# Reworking a minibinder against a DUF5655 protein

The starting design is an 83-residue helical minibinder, and its target is a DUF5655 domain-containing protein, possibly just one domain of it.

Target sequence: MLKIPKVFHADRRSAGAATDAAITHHATQMLRRVARDLRLRSGEHEIVTEPARRNRGCRVTLRTPALMLEVADSPTRRKVAVSFRTRRGRSDLSGGGDNAVSLEQLSSREGYDALLGGLRLAGGLDGESR

Starting binder: MEELEKEFEAQANEKERRIFNRVLRKYRKHLAKASPENKEFVFQIFIQALREAAEEKFSKNLKKIVEKVEKELKKELLELENQ

The binder's third helix makes most of the contact. Its Phe41, Ile45, Phe46 and Ala49 rest on a largely nonpolar surface where the target's strands meet a helix carrying Leu115, Gly118 and Leu121. Farther along, binder Glu52, Glu55 and Glu56 meet the target's Arg87–Gly89 loop. From the second helix, binder Arg22 forms salt bridges with target Asp126 and Glu128.

All structures and changes in binding here come from computation, not from measurement. Each candidate makes a few swaps in the best binder so far, called the template, and is compared with it.

## Arginine 22 to asparagine, histidine 30 to leucine, phenylalanine 41 to histidine

Besides the Arg22 salt bridges, these swaps involve His30, against target Asp113 and Ala114, and Phe41, against target Val101, Gln105 and Leu115. The candidate is predicted to be very harmful, and no reliable pose emerges. Removing a charge pair while making a nonpolar contact more polar may be too much.

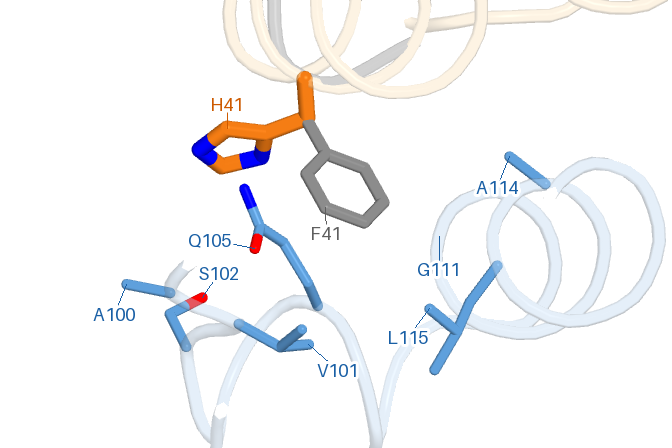
Phenylalanine 41 to histidine, overlaid on the template's pose near target Val101, Gln105 and Leu115, with the old side chain gray, the new one orange and the target's residues blue. These views use one predicted model apiece and draw its polar contacts as dashes; the text goes by what most predictions agree on, which may be fewer bonds.

## Arginine 22 to glutamate, alanine 49 to serine, glutamate 52 to aspartate

Arg22 pairs with two target acids, Ala49 sits on target Leu121 and Ala122, and Glu52 hydrogen-bonds to the backbone of target Arg88. Together the swaps are predicted to be severely harmful, leaving the binder's placement uncertain. Glu22 would face like charges, one plausible cause.

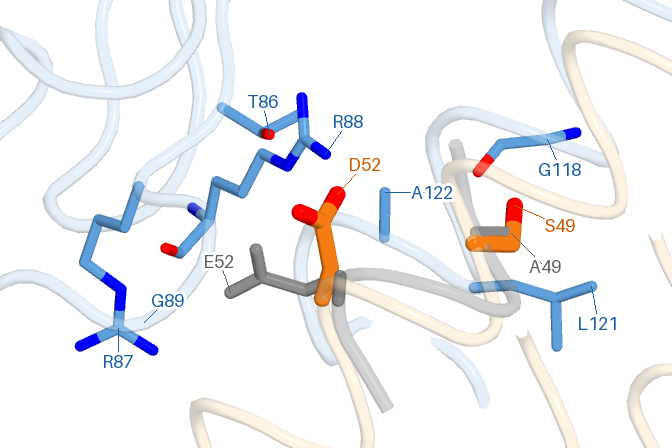
Glutamate 52 to aspartate and alanine 49 to serine, overlaid on the template's pose near target Arg88, Leu121 and Ala122.

## Asparagine 38 to alanine, glutamate 56 to aspartate

Asn38 grazes target Gln105 and Ser108, while Glu56 forms a salt bridge with target Arg87 and touches Gly89. This pair is predicted to be highly harmful. With no dependable pose, it is only a guess that the shorter acid falls short of the loop.

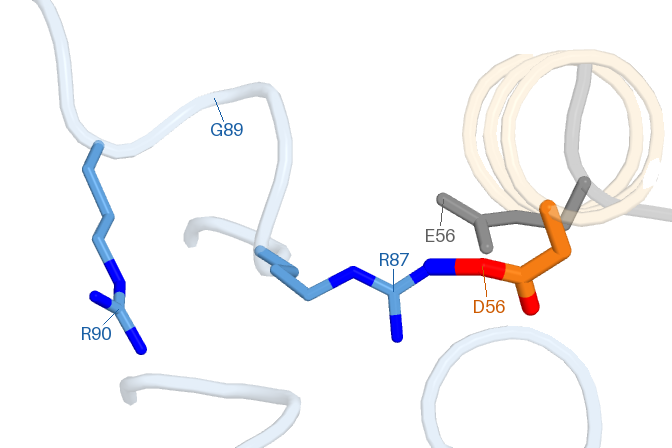
Glutamate 56 to aspartate near target Arg87, Gly89 and Arg90.

## Phenylalanine 46 to histidine, alanine 49 to isoleucine, glutamate 52 to aspartate

Phe46 covers target Ala114, Gly117, Gly118 and Leu121, with Ala49 nearby and Glu52 at the loop. The combination is predicted to be harmful.

His46 only brushes target Leu121, Ile49 adds Gly118, and Asp52 bonds to Thr86 instead of Arg88. The binder shifts, losing its His30 contacts and Glu56 salt bridge. Extra bulk at 49 may push it off the target helix.

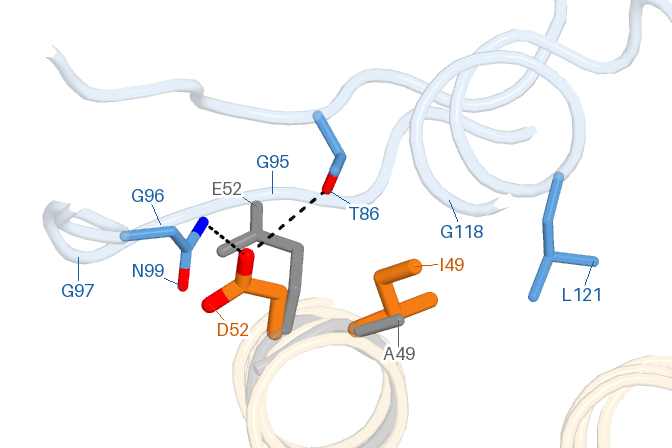
Glutamate 52 to aspartate and alanine 49 to isoleucine near target Thr86, Gly118 and Leu121, with the old binder overlaid on the new pose.

## Valine 23 to threonine, phenylalanine 41 to asparagine, glutamate 52 to aspartate

Val23 skims target Leu121, Phe41 lies against Val101, Gln105 and Leu115, and Glu52 holds the Arg88 backbone. These swaps are predicted to be harmful.

Thr23 sits much as valine did. Asn41 bonds to target Gln105 but leaves Val101 and Leu115, and Asp52 trades its backbone bond for one to Thr86. A polar contact probably compensates poorly for lost nonpolar burial.

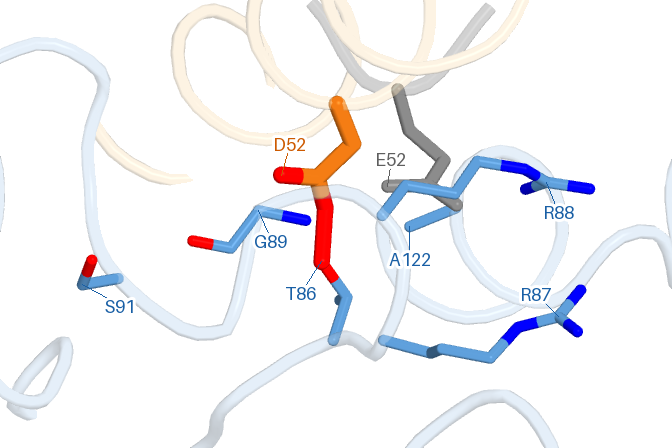
Glutamate 52 to aspartate near target Thr86, Arg88 and Ala122.

## Valine 23 to threonine, glutamate 37 to aspartate, glutamine 48 to glutamate

Val23 lightly touches target Leu121, Glu37 has no lasting contact, and Gln48 hydrogen-bonds to target Asn99. The trio is predicted to be helpful and becomes the template.

Glu48 packs against target Phe84 and Asn99, bonds to Thr86 and forms a salt bridge with Arg88. Binder Arg51 also settles against that arginine, while Arg22 leaves target Glu128. The new acid is the likeliest contributor, since contacts at 23 and 37 are unchanged, but it is not tested alone.

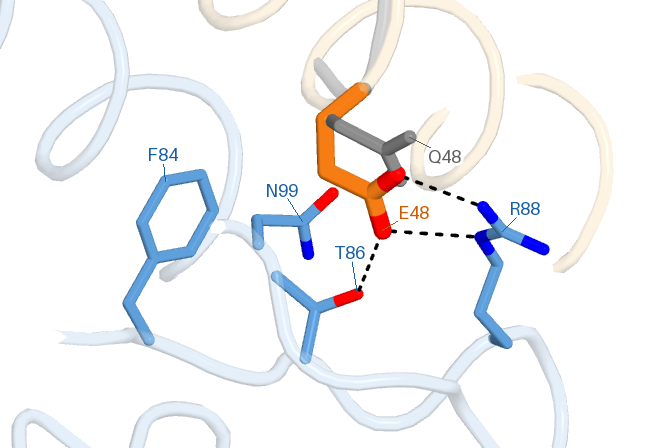
Glutamine 48 to glutamate among target Phe84, Thr86, Arg88 and Asn99.

## Lysine 26 to tyrosine, asparagine 38 to histidine, isoleucine 45 to leucine

In this template, Lys26 touches target Leu121 and pairs with Asp126, Asn38 hovers near Gln105, and Ile45 nestles among Phe84, Ala114, Leu115 and Gly118. The changes are predicted to be strongly harmful.

Tyr26 keeps target Leu121 without the salt bridge, His38 meets Gln105, and Leu45 retains all of isoleucine's neighbors. Binder Phe46 loses target Ala114, and Arg51 loses Arg88. These modest differences don't explain so large a drop.

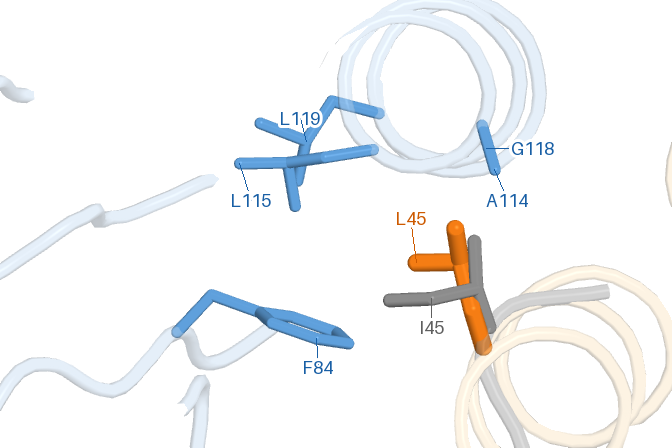
Isoleucine 45 to leucine beside target Phe84, Leu115 and Gly118.

## Alanine 34 to arginine, glutamate 55 to asparagine

Ala34, in a binder loop, just reaches target Glu110, and Glu55 lies against target Arg88 and Gly89. Swapping both is predicted to be very harmful, with no trustworthy pose. Taking an acid away from the arginine-rich loop may contribute.

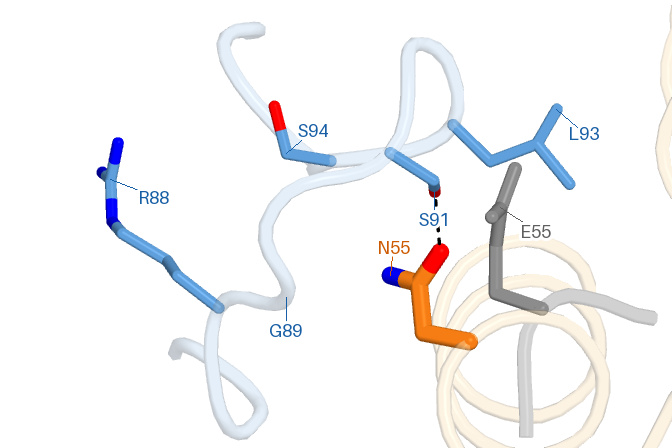
Glutamate 55 to asparagine beside target Arg88 and Gly89.

## Glutamate 55 to glutamine, lysine 57 to valine

Glu55 rests on the target loop, while Lys57 has no consistent partner in this template. The result is predicted to be severely harmful, and the binder finds no convincing position. Glutamine keeps the length but drops the charge, which may matter, although valine also suits a helix less well than lysine.

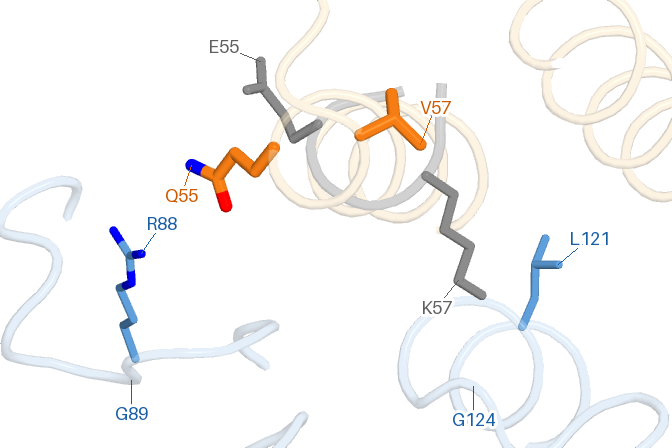
Glutamate 55 to glutamine and lysine 57 to valine near target Arg88, Gly89 and Leu121.

## Arginine 22 to lysine, glutamate 52 to arginine

Arg22 pairs with target Asp126, and Glu52 bonds to target Thr86 and the Arg88 backbone. This candidate is predicted to be harmless but no improvement, so the template stays.

Lys22 preserves its salt bridge, though Lys26 loses its own. Arg52 bonds to the backbones of target Arg87 and Ala122, perhaps offsetting repulsion from Arg87's charge.

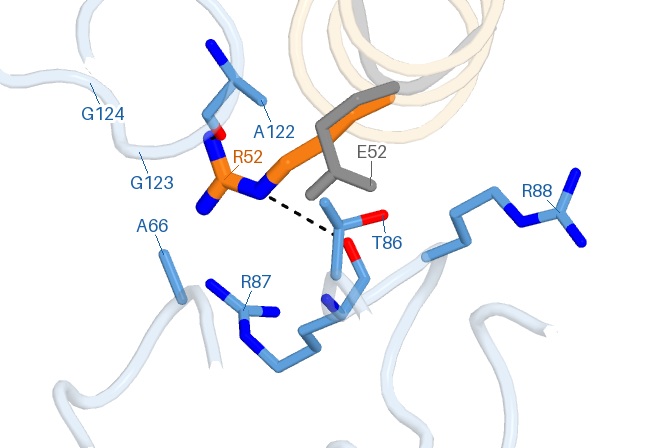
Glutamate 52 to arginine near target Thr86, Arg87 and Ala122.

## Arginine 18 to aspartate, glutamate 48 to aspartate, glutamate 52 to glutamine

Arg18 has no steady partner, while Glu48 and Glu52 both bond to target Thr86 and engage Arg88. The set is predicted to be highly harmful.

Asp18 stays unengaged. Asp48 keeps those polar links but loses target Phe84 and Asn99, and Gln52 bonds to the Gly89 backbone instead. Binder Phe41 gains target Ala114, but Arg22 loses packing on Asp126 and Ile45 on Leu115. Glutamate's reach at 48 may matter alongside its charge.

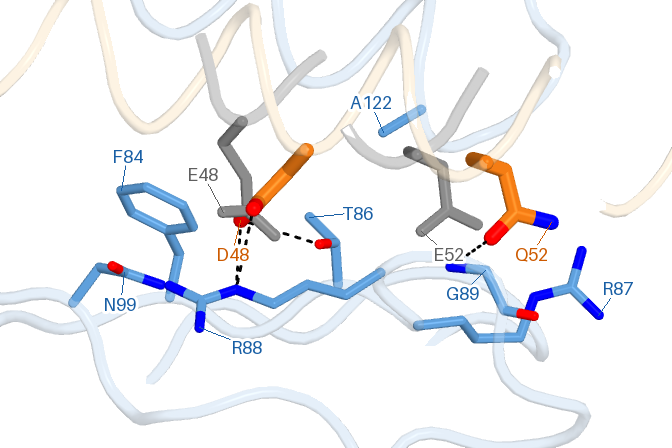
Glutamate 52 to glutamine and glutamate 48 to aspartate near target Phe84, Thr86 and Arg88.

## Arginine 22 to alanine, phenylalanine 41 to tryptophan, glutamate 55 to aspartate

Arg22 holds target Asp126, Phe41 touches Val101, Gln105, Gly111 and Leu115, and Glu55 meets Arg88 and Gly89. The prediction is that these swaps are strongly harmful.

Ala22 loses contact, Trp41 keeps the same neighbors, and Asp55 leaves target Gly89 but gains a salt bridge with Arg88. The missing positive charge at 22 is the most visible suspect.

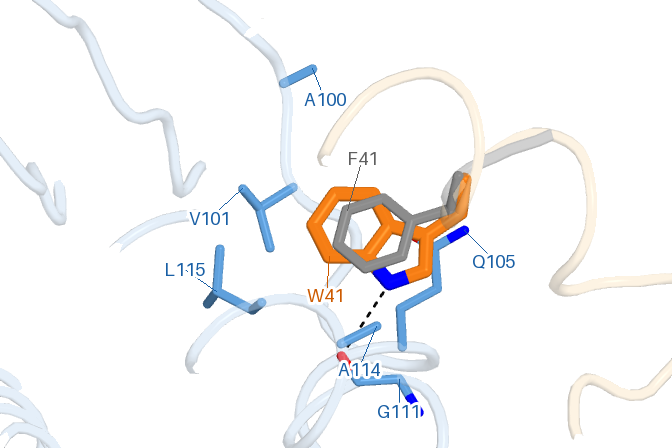
Phenylalanine 41 to tryptophan near target Val101, Gln105 and Leu115.

## Phenylalanine 41 to leucine, glutamate 48 to arginine

Phe41 occupies the patch around target Val101 and Leu115, and Glu48 pairs with target Arg88. Replacing them is predicted to be very harmful, and no pose is credible. Arg48 would turn attraction into repulsion, while leucine may underfill the patch.

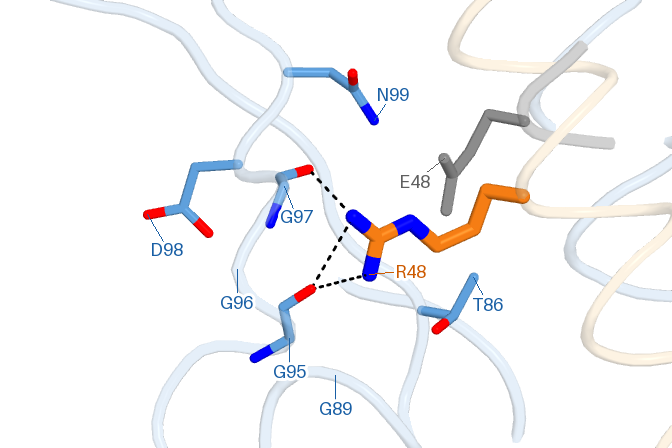
Glutamate 48 to arginine near target Thr86, Gly96 and Asn99.

## Arginine 22 to tyrosine, isoleucine 45 to alanine, glutamate 48 to lysine

Arg22 and Glu48 form salt bridges with target Asp126 and Arg88 respectively, and Ile45 fills the space by Phe84 and Leu115. This combination is predicted to be severely harmful, with the placement unresolved. It likely breaks both charge pairs and leaves a hollow between them.

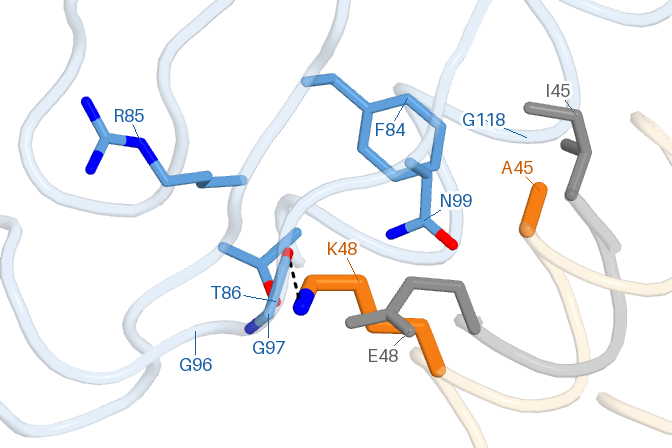
Glutamate 48 to lysine and isoleucine 45 to alanine near target Phe84, Thr86 and Gly118.

## Isoleucine 19 to leucine, arginine 22 to lysine

Ile19 makes no regular contact in this template, and Arg22 pairs with target Asp126. These conservative swaps are predicted to be helpful, and both carry forward.

Lys22 keeps the bridge, Leu19 brushes target Leu121, Glu128 and Ser129, and binder Arg18 now meets Glu128. The second helix may sit more snugly, though the gains in contact are small.

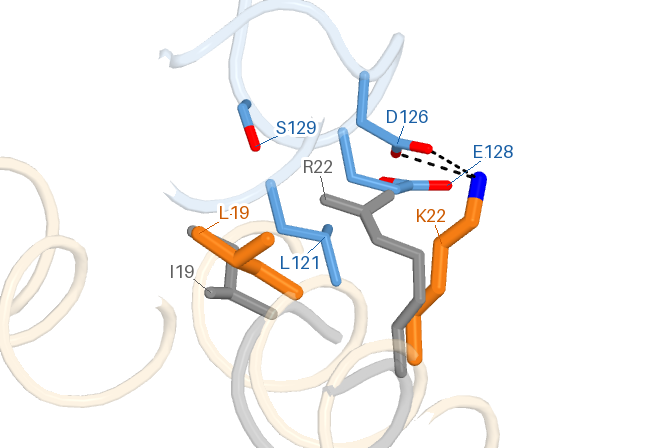
Arginine 22 to lysine and isoleucine 19 to leucine near target Leu121, Asp126, Glu128 and Ser129.

## Lysine 26 to valine, phenylalanine 46 to serine, glutamate 55 to tryptophan

Lys26 touches target Leu121 and Asp126, Phe46 covers Gly117, Gly118 and Leu121, and Glu55 sits against the loop. The candidate is predicted to be highly harmful.

Val26 and Ser46 lose contact and Trp55 only skims the loop, although Phe41 gains target Ala114. Glycines leave a flat surface on the target helix, which a ring can probably cover far better than serine.

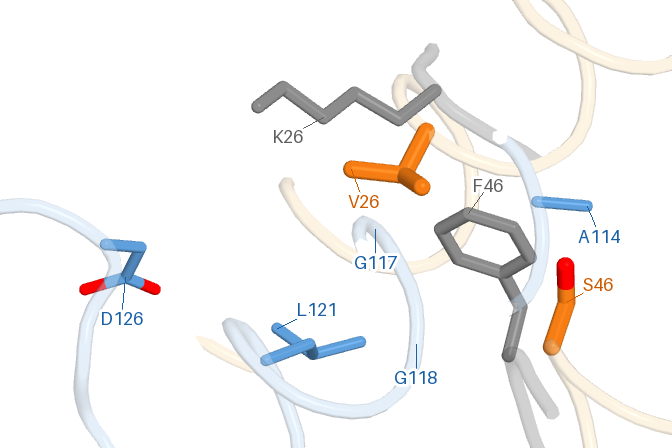
Phenylalanine 46 to serine and lysine 26 to valine near target Gly117, Gly118, Leu121 and Asp126.

## Lysine 26 to glutamate, asparagine 38 to methionine, glutamine 44 to asparagine

Lys26 packs against target Leu121 and pairs with Asp126, Asn38 grazes Gln105, Ser108 and Gly111, and Gln44 has no firm contact. Predicted to be helpful, this candidate takes over as the template.

Met38 lies across target Val101, Gln105, Leu106 and Gly111, Asn44 bonds to Asn99, and Glu26 keeps only Leu121. Binder Leu19, Lys33 and Ser35 gain contacts, while Phe41 and Ile45 give some up. Methionine's flexible, nonpolar chain plausibly extends the buried surface, and the salt bridge at 26 appears dispensable.

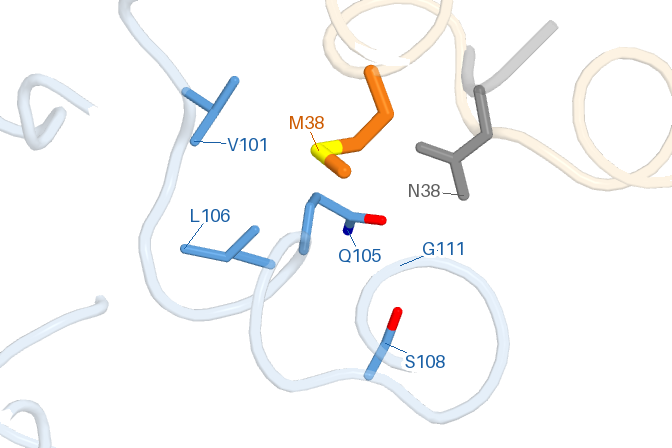
Asparagine 38 to methionine among target Val101, Gln105, Leu106 and Gly111.

## Threonine 23 to tryptophan, phenylalanine 41 to valine, valine 42 to isoleucine

Thr23 now rests on target Leu121, Phe41 contacts Phe84, Asn99 and Leu115, and Val42 just touches Ala114. The swaps are predicted to be harmful, so the template stands.

Trp23 hardly meets target Leu121, and Val41 trades Phe84 and Leu115 for Val82 and Val101. Ile42 packs against target Ala114 and Asp37 pairs with target Lys79, but binder Arg18 and Leu19 lose their hold around Glu128. The additions apparently fail to offset the lost packing.

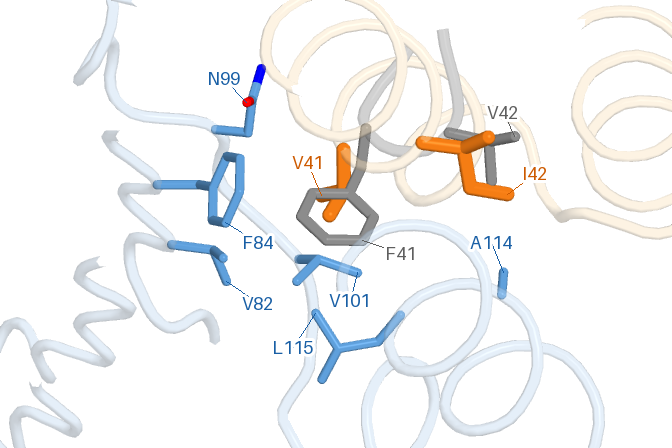
Phenylalanine 41 to valine and valine 42 to isoleucine near target Val82, Phe84, Ala114 and Leu115.

## The final design

The best design carries eight swaps, leaving it with Leu19, Lys22, Thr23, Glu26, Asp37, Met38, Asn44 and Glu48. It is predicted to bind far better than the start, with a confidently modelled interface.

Final binder: MEELEKEFEAQANEKERRLFNKTLREYRKHLAKASPDMKEFVFNIFIEALREAAEEKFSKNLKKIVEKVEKELKKELLELENQ

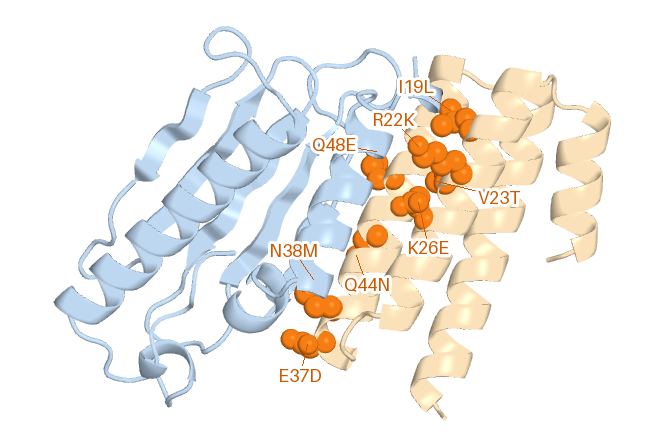
The whole final complex, with the target pale blue, the binder pale orange and side chains that differ from the start as orange spheres.

## What this target wants

Because the swaps come in groups, single-position lessons are inferences. The predictions favor a nonpolar core on the binder's third helix: Phe41 and Ile45 by target Phe84, Phe46 over Gly117 and Gly118, a small Ala49 by Leu121, and Met38 extending toward Leu106.

Around the target's arginine-rich loop, they favor glutamates at binder positions 48, 55 and 56. Position 52 seems to need a long hydrogen-bonding side chain, with arginine tolerated in place of glutamate. On the second helix, they favor a positive residue at 22 facing target Asp126, with Leu19 alongside.

The changes to avoid, on these predictions, are replacing either core phenylalanine, shortening the loop-facing glutamates, putting a positive charge at 48 and removing the one at 22.